Mutating a minibinder against an LprI family protein

The target is a lysozyme inhibitor LprI family protein from Paraburkholderia.

Target sequence: MKNNVLALASFLIAVSLNTSAETRYSGKFDYRKFEPSTTYFQGRTSAQVDHLCKTGEHAGTGDIEECGHRDFERATAKLDKIIASSTADIKKNDVDLARDNQPAALPYFLKAETAWRQYRDNTCYSGSYQIGEASLKYVDFWHCMATMTQNHAKELTRKDE

Starting binder sequence: MKRSPQDEEYLRLLIRVMAREYGLPEASFESEEDVAKVDTSGFTPEQQAFFEALKRILKKLSRQ

All structures and binding effects described here are computed, not measured.

How does the starting binder, the first baseline, respond to Y10K, L13A, R16F and R56M? It ranks far lower, and the mutations are dropped. In the baseline, binder Tyr10 rests against target Val139 and His143, Leu13 meets target Ile64, and both arginines hydrogen-bond to the target backbone. The mutant yields no reliable complex, so which change matters most is unknown.

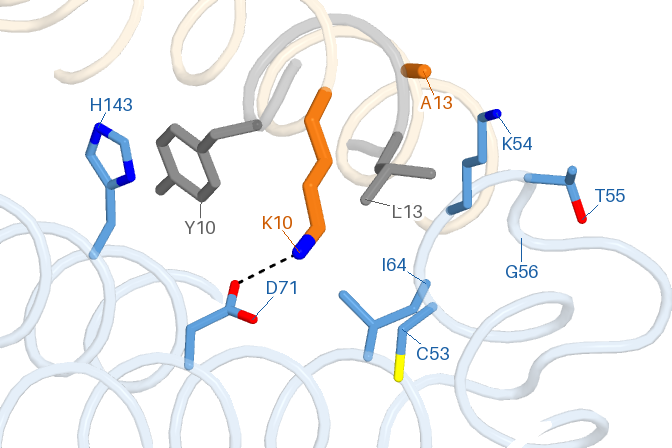
Y10K and L13A are shown with target Thr55, Ile64 and His143, with old side chains gray, new ones orange and target residues blue. Throughout, dashed lines are the polar contacts of just the one model drawn; a bond that most other predictions lack is treated as absent in the text.

What about Q6N, R16H and F50H? The set is predicted to be harmless, ranking about level, and the baseline stays. Binder Asn6 gains a hydrogen bond to target Gln150. His16 trades a bond to target Thr55 for contact with Gly56, while His50 trades packing against target Leu136 for a bond to Ser135. Gains and losses may cancel.

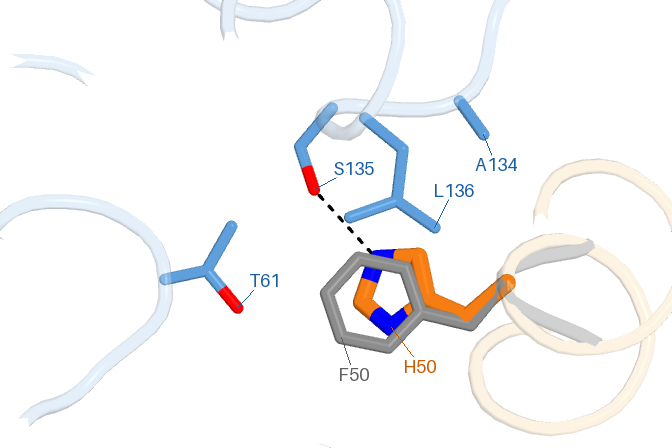
F50H is shown with target Thr61, Ser135 and Leu136.

How do Q6E, D7N and R20A fare? They rank lower. Binder position 6 still only grazes the target, and Asn7 preserves the hydrogen bond to target His143. Ala20 loses the arginine's bond to the backbone of target Ala59, a plausible cost, although the charges also change at all three positions.

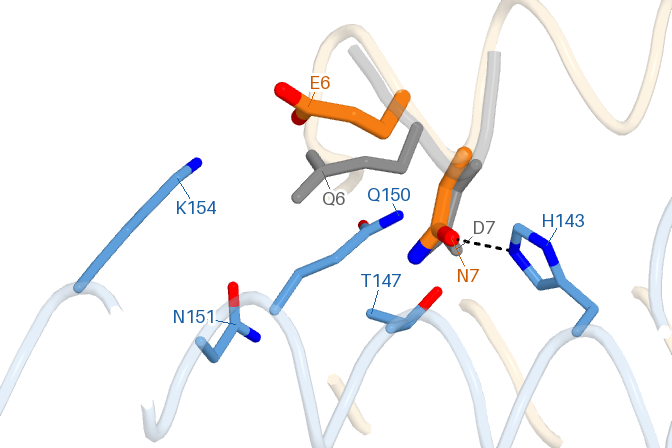
Q6E and D7N are shown with target His143, Gln150 and Lys154.

What follows from Y10L, L14Y, R20M and F50V? This round is predicted to be very harmful, with no dependable placement of the binder. Its Leu14 and Phe50 originally share target Leu136, so enlarging one and shrinking the other may spoil a hydrophobic fit. The Tyr10 ring and the Arg20 hydrogen-bond donors disappear too.

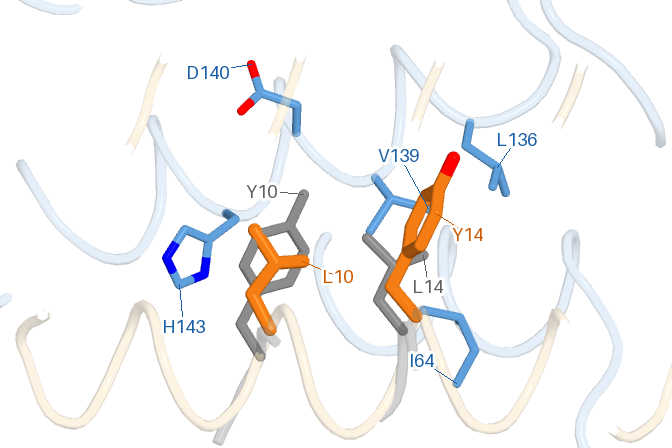
Y10L and L14Y are shown with target Leu136, Val139 and His143.

Where do V17I, R20S and R56Y leave the design? It ranks lower. Binder Val17 nestles against target Ala59, Gly60 and Ile64, whereas the larger Ile17 keeps only Ile64, and Ser20 loses hold of that loop. Tyr56 still lies against target Ile131 but bonds to Gln130 in place of the Ile131 backbone. Reduced loop contact may explain the drop.

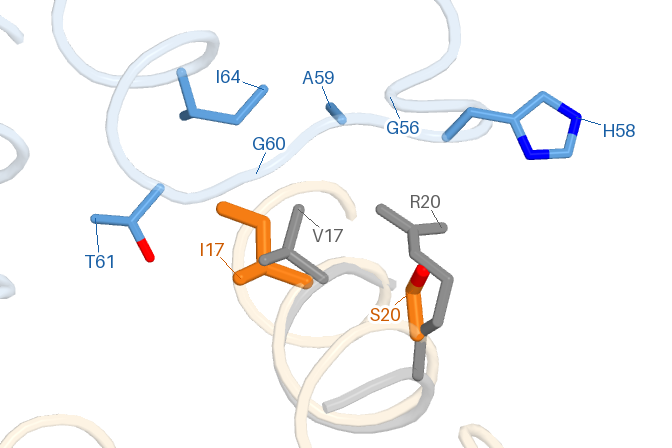
V17I and R20S are shown with target Ala59, Gly60 and Ile64.

What happens with Y10N, V17A, L54Y and L61F? The design ranks far lower. Two interface side chains on the binder's first helix shrink, and two leucines with little or no target contact become aromatic. Without a trustworthy complex, this round cannot separate their effects.

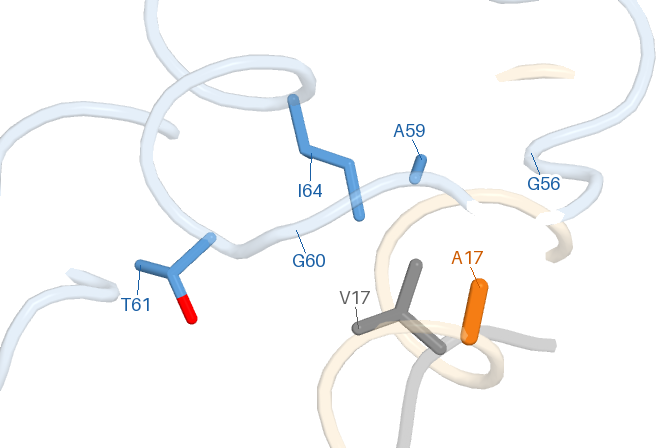
V17A is shown with target Ala59, Gly60 and Ile64.

How do Q6E, V17I and D34A compare with the baseline? They are predicted to be harmful. Binder Glu6 forms a salt bridge with target Lys154, and position 34 stays off the interface. Ile17 again loses target Ala59 and Gly60, suggesting that extra bulk fits poorly against this loop.

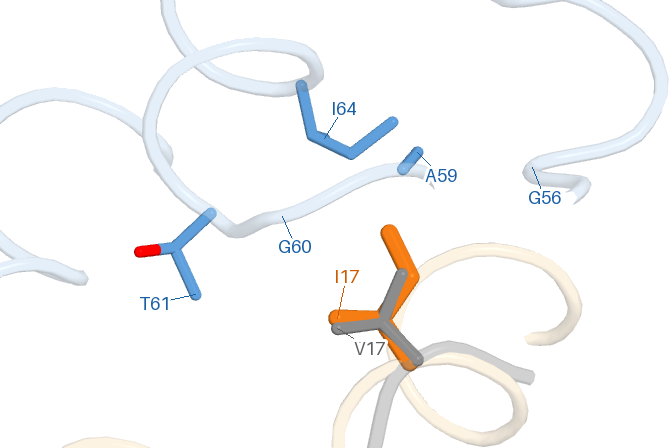
V17I is shown with target Ala59, Gly60 and Ile64.

What do D7A, E9R, L13E and I57Q do? They rank far lower and give no credible bound arrangement. Binder Glu9 only brushes the target in the baseline, but Asp7 bonds to target His143, Leu13 covers target Ile64, and Ile57 covers target Ile131 and Leu136. Polar replacements probably suit those hydrophobic partners badly, since burying polar groups strips away their water.

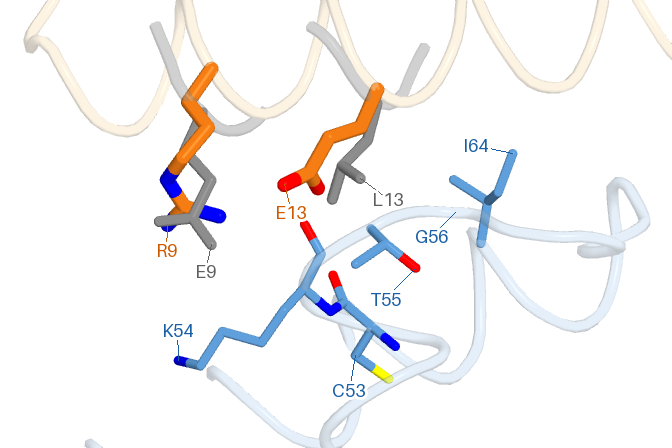
L13E and E9R are shown with target Lys54, Thr55 and Ile64.

What comes of M1G, E30N, E46D and L54Y? The design ranks far higher and becomes the baseline, carrying all four mutations forward. Binder positions 1, 30 and 46 have no persistent target contact before or after, and Tyr54 grazes target Leu136 just as the leucine does. The contacts do not explain the gain.

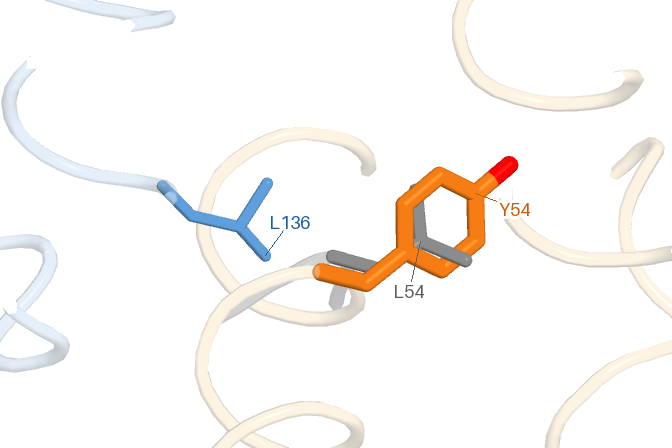
L54Y is shown with target Leu136.

How does this baseline take R16Y, R20A, A49L and R56Y? The set is predicted to be very harmful. Binder Tyr16 reaches target Glu57 and His58, Leu49 settles against target Glu133 and Ala134, and Tyr56 bonds to target Gln130. Yet the arginines' hydrogen bonds to the target backbone at Thr55, Ala59 and Ile131 all vanish. Arginine is a long, flexible donor, and its bonds may be worth more than the added contacts.

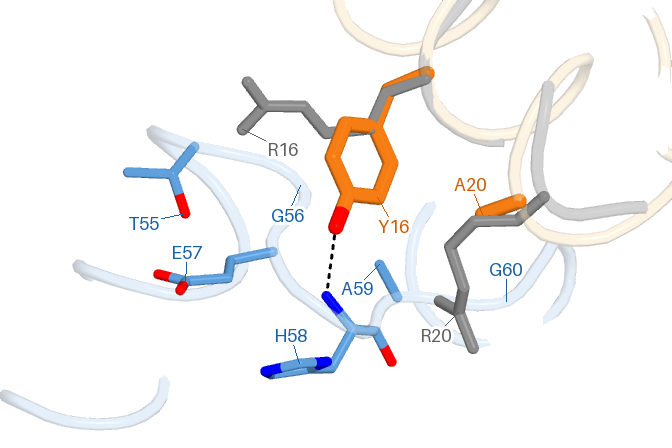
R16Y and R20A are shown with target Thr55 through Gly60.

What is the effect of Y10L, R12M and L61F? They rank lower. Binder Leu10 retains target Val139 and His143, and Phe61 also reaches that histidine. However, Met12 cannot reproduce the arginine's hydrogen bond to the backbone of target Lys54, and binder Leu13 leaves target Thr55. Those losses, or the smaller surface at position 10, may be responsible.

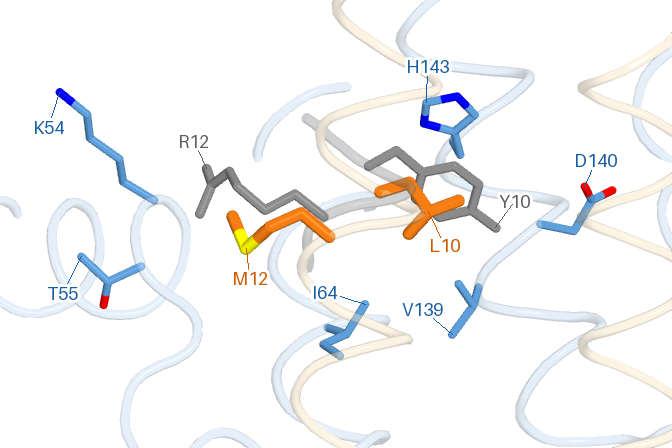
Y10L and R12M are shown with target Lys54, Val139 and His143.

And Y10A, L14I and Y54H? Together they are predicted to be harmful. Binder Ile14 sits more firmly against target Leu136 and Val139, and position 54 remains marginal. Ala10 keeps target His143 but loses Val139, and binder Gln6 loses its bond to target Asn151. Alanine seems too short to span the patch that tyrosine covers.

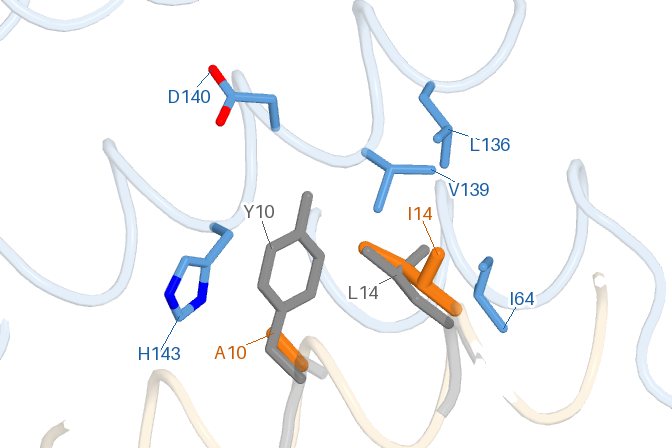
L14I and Y10A are shown with target Leu136, Val139 and His143.

Where do I15R, V17A and L61F place the design? It ranks higher, and all three enter the baseline. Binder Arg15 makes no lasting target contact, and Phe61 only skims target Asp140 and His143. Ala17 keeps target Gly60 and Thr61 while releasing Ala59 and Ile64, which also lose binder Arg20 and Leu13, respectively. Meanwhile, binder Glu21 gains hydrogen bonds to the backbone and side chain of target Thr61. The smaller alanine may permit that approach, though no mutation is isolated. With V17A, L54Y and L61F now accepted, Y10N becomes the likeliest cause of the sixth round's fall.

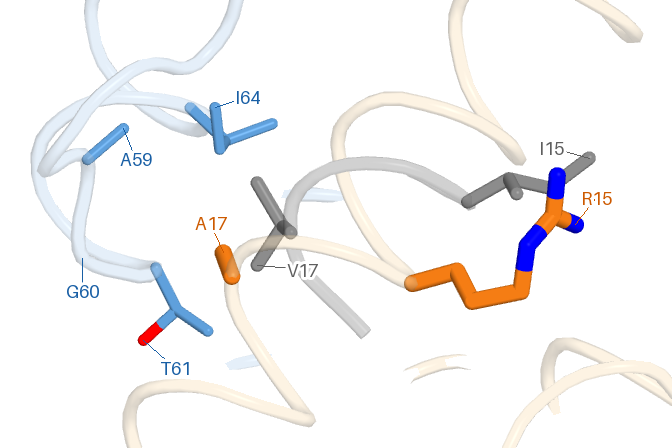
V17A and I15R are shown with target Gly60, Thr61 and Ile64.

How do E9G, R56Y and K60N turn out? They rank far lower, and the binder cannot be placed reliably. In the baseline, its Lys60 forms a salt bridge with target Asp140, and Arg56 bonds to the backbone of target Ile131. Neutral asparagine cannot supply the bridge, and glycine may loosen the first helix, so several causes are possible.

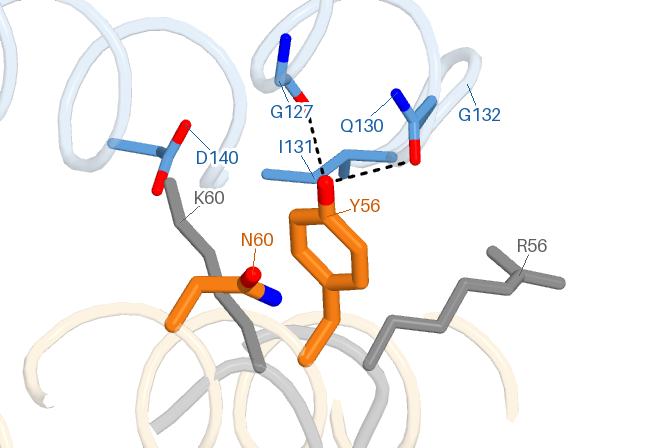
R56Y and K60N are shown with target Gln130, Ile131 and Asp140.

What results from Y10A, L13E and Y54F? They are predicted to be very harmful, leaving no convincing complex. Binder Tyr54 has little target contact to lose. Likelier causes are the missing Tyr10 ring and the charge replacing Leu13 beside target Thr55, since both mutations appear in earlier designs that rank lower.

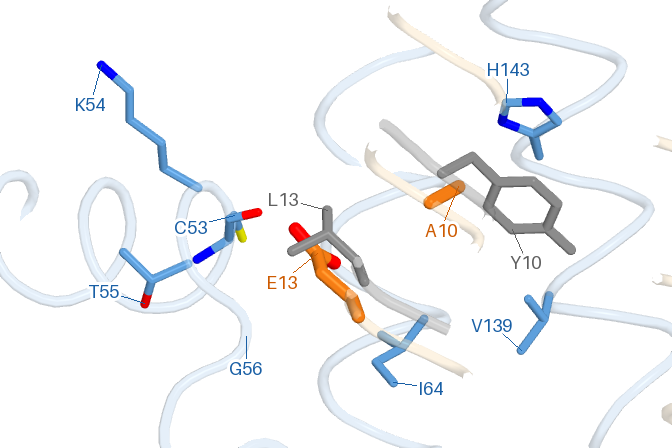
L13E and Y10A are shown with target Thr55, Val139 and His143.

What if the mutations are Q6I, D7H and I57L? The design ranks far lower. Binder Ile6 and His7 both lean on target His143, but the former hydrogen bonds to target Asn151 and His143 are gone. Leu57 holds target Ile131 without Leu136, and binder Tyr10 slips off target Val139. Both polar pairing and side-chain shape appear to matter here.

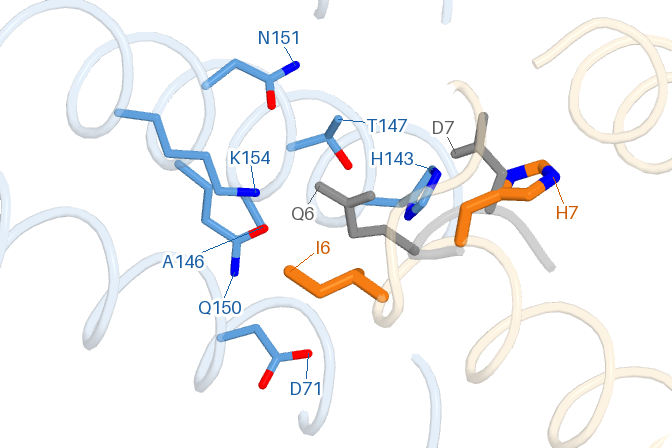
Q6I and D7H are shown with target His143, Thr147 and Asn151.

How does a round of R12A, V35L, Q48R and F50L go? It is predicted to be harmful. Binder positions 35 and 48 stay off the interface. Ala12 loses the backbone bond to target Lys54, and Leu50 keeps target Leu136 but no longer reaches Thr61. Binder Ala17 also parts from target Gly60 and Thr61, suggesting a looser modelled fit there.

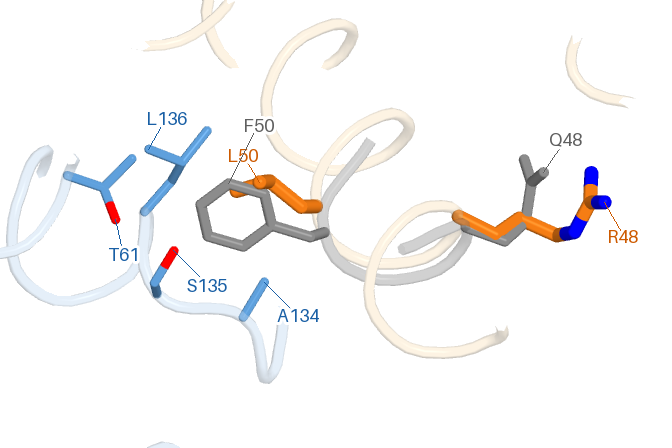
F50L and Q48R are shown with target Thr61 and Leu136.

What do R12M, D46E, A53G and F61L bring? They rank lower, and the baseline stays. The bond to target Lys54 is lost again. In this baseline, binder Asp46 touches target Ala14 and bonds to the backbone of target Val15, whereas the longer Glu46 does neither. Gly53 lacks the methyl group that meets target Leu136, and Leu61 has no stable contact. Any of these losses could contribute.

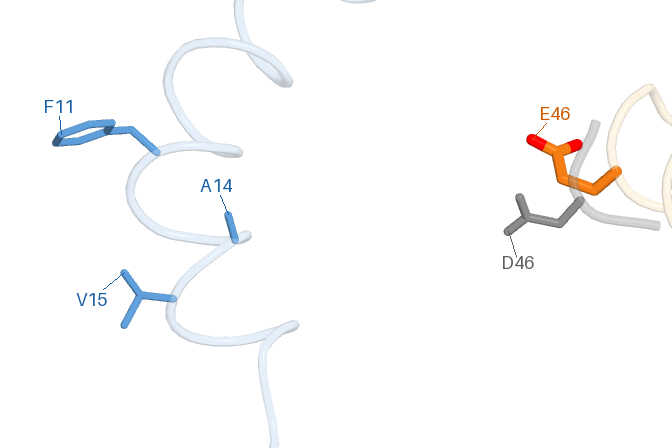
D46E is shown with target Phe11, Ala14 and Val15.

The best design overall comes from round thirteen and carries M1G, I15R, V17A, E30N, E46D, L54Y and L61F. It ranks far higher than the start, with a confidently predicted interface.

Final binder sequence: GKRSPQDEEYLRLLRRAMAREYGLPEASFNSEEDVAKVDTSGFTPDQQAFFEAYKRILKKFSRQ

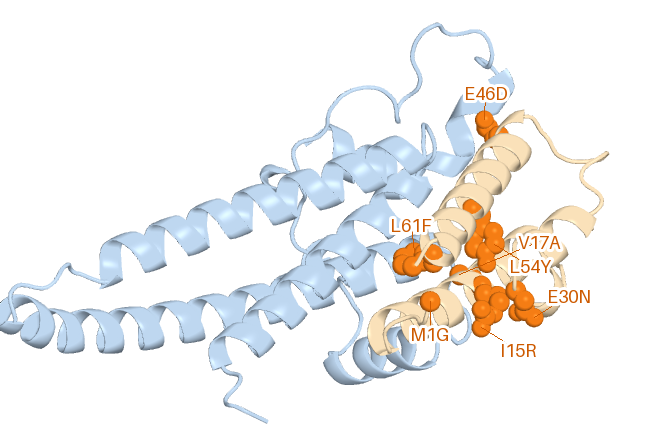
The whole final complex shows the target in pale blue and the binder in pale orange, with mutated side chains as orange spheres.

The predictions favor a binder that engages this target through its first and fourth helices. On the first, they favor hydrogen-bonding Gln6 and Asp7 facing target Asn151 and His143, a broad Tyr10 ring across target Val139 and His143, and hydrophobic Leu13 beside target Thr55. Binder Arg12, Arg16 and Arg20 donate bonds to the target backbone between Lys54 and His58, although histidine at position 16 is tolerated in one combination. A small Ala17 and a hydrogen-bonding Glu21 meet target Thr61.

On the fourth helix, the predictions favor nonpolar Phe50, Ala53 and Ile57 around target Leu136, short Asp46 near target Val15, Arg56 at target Ile131, and positive Lys60 opposite target Asp140. Binder Tyr54 and Phe61 belong to sets predicted to be helpful, but their roles are unclear. The predictions disfavor sets that remove the ring at binder position 10, put a charge at 13, enlarge 17, or replace the arginines at 12, 20 or 56. Because every round combines mutations, each single-position preference remains an inference.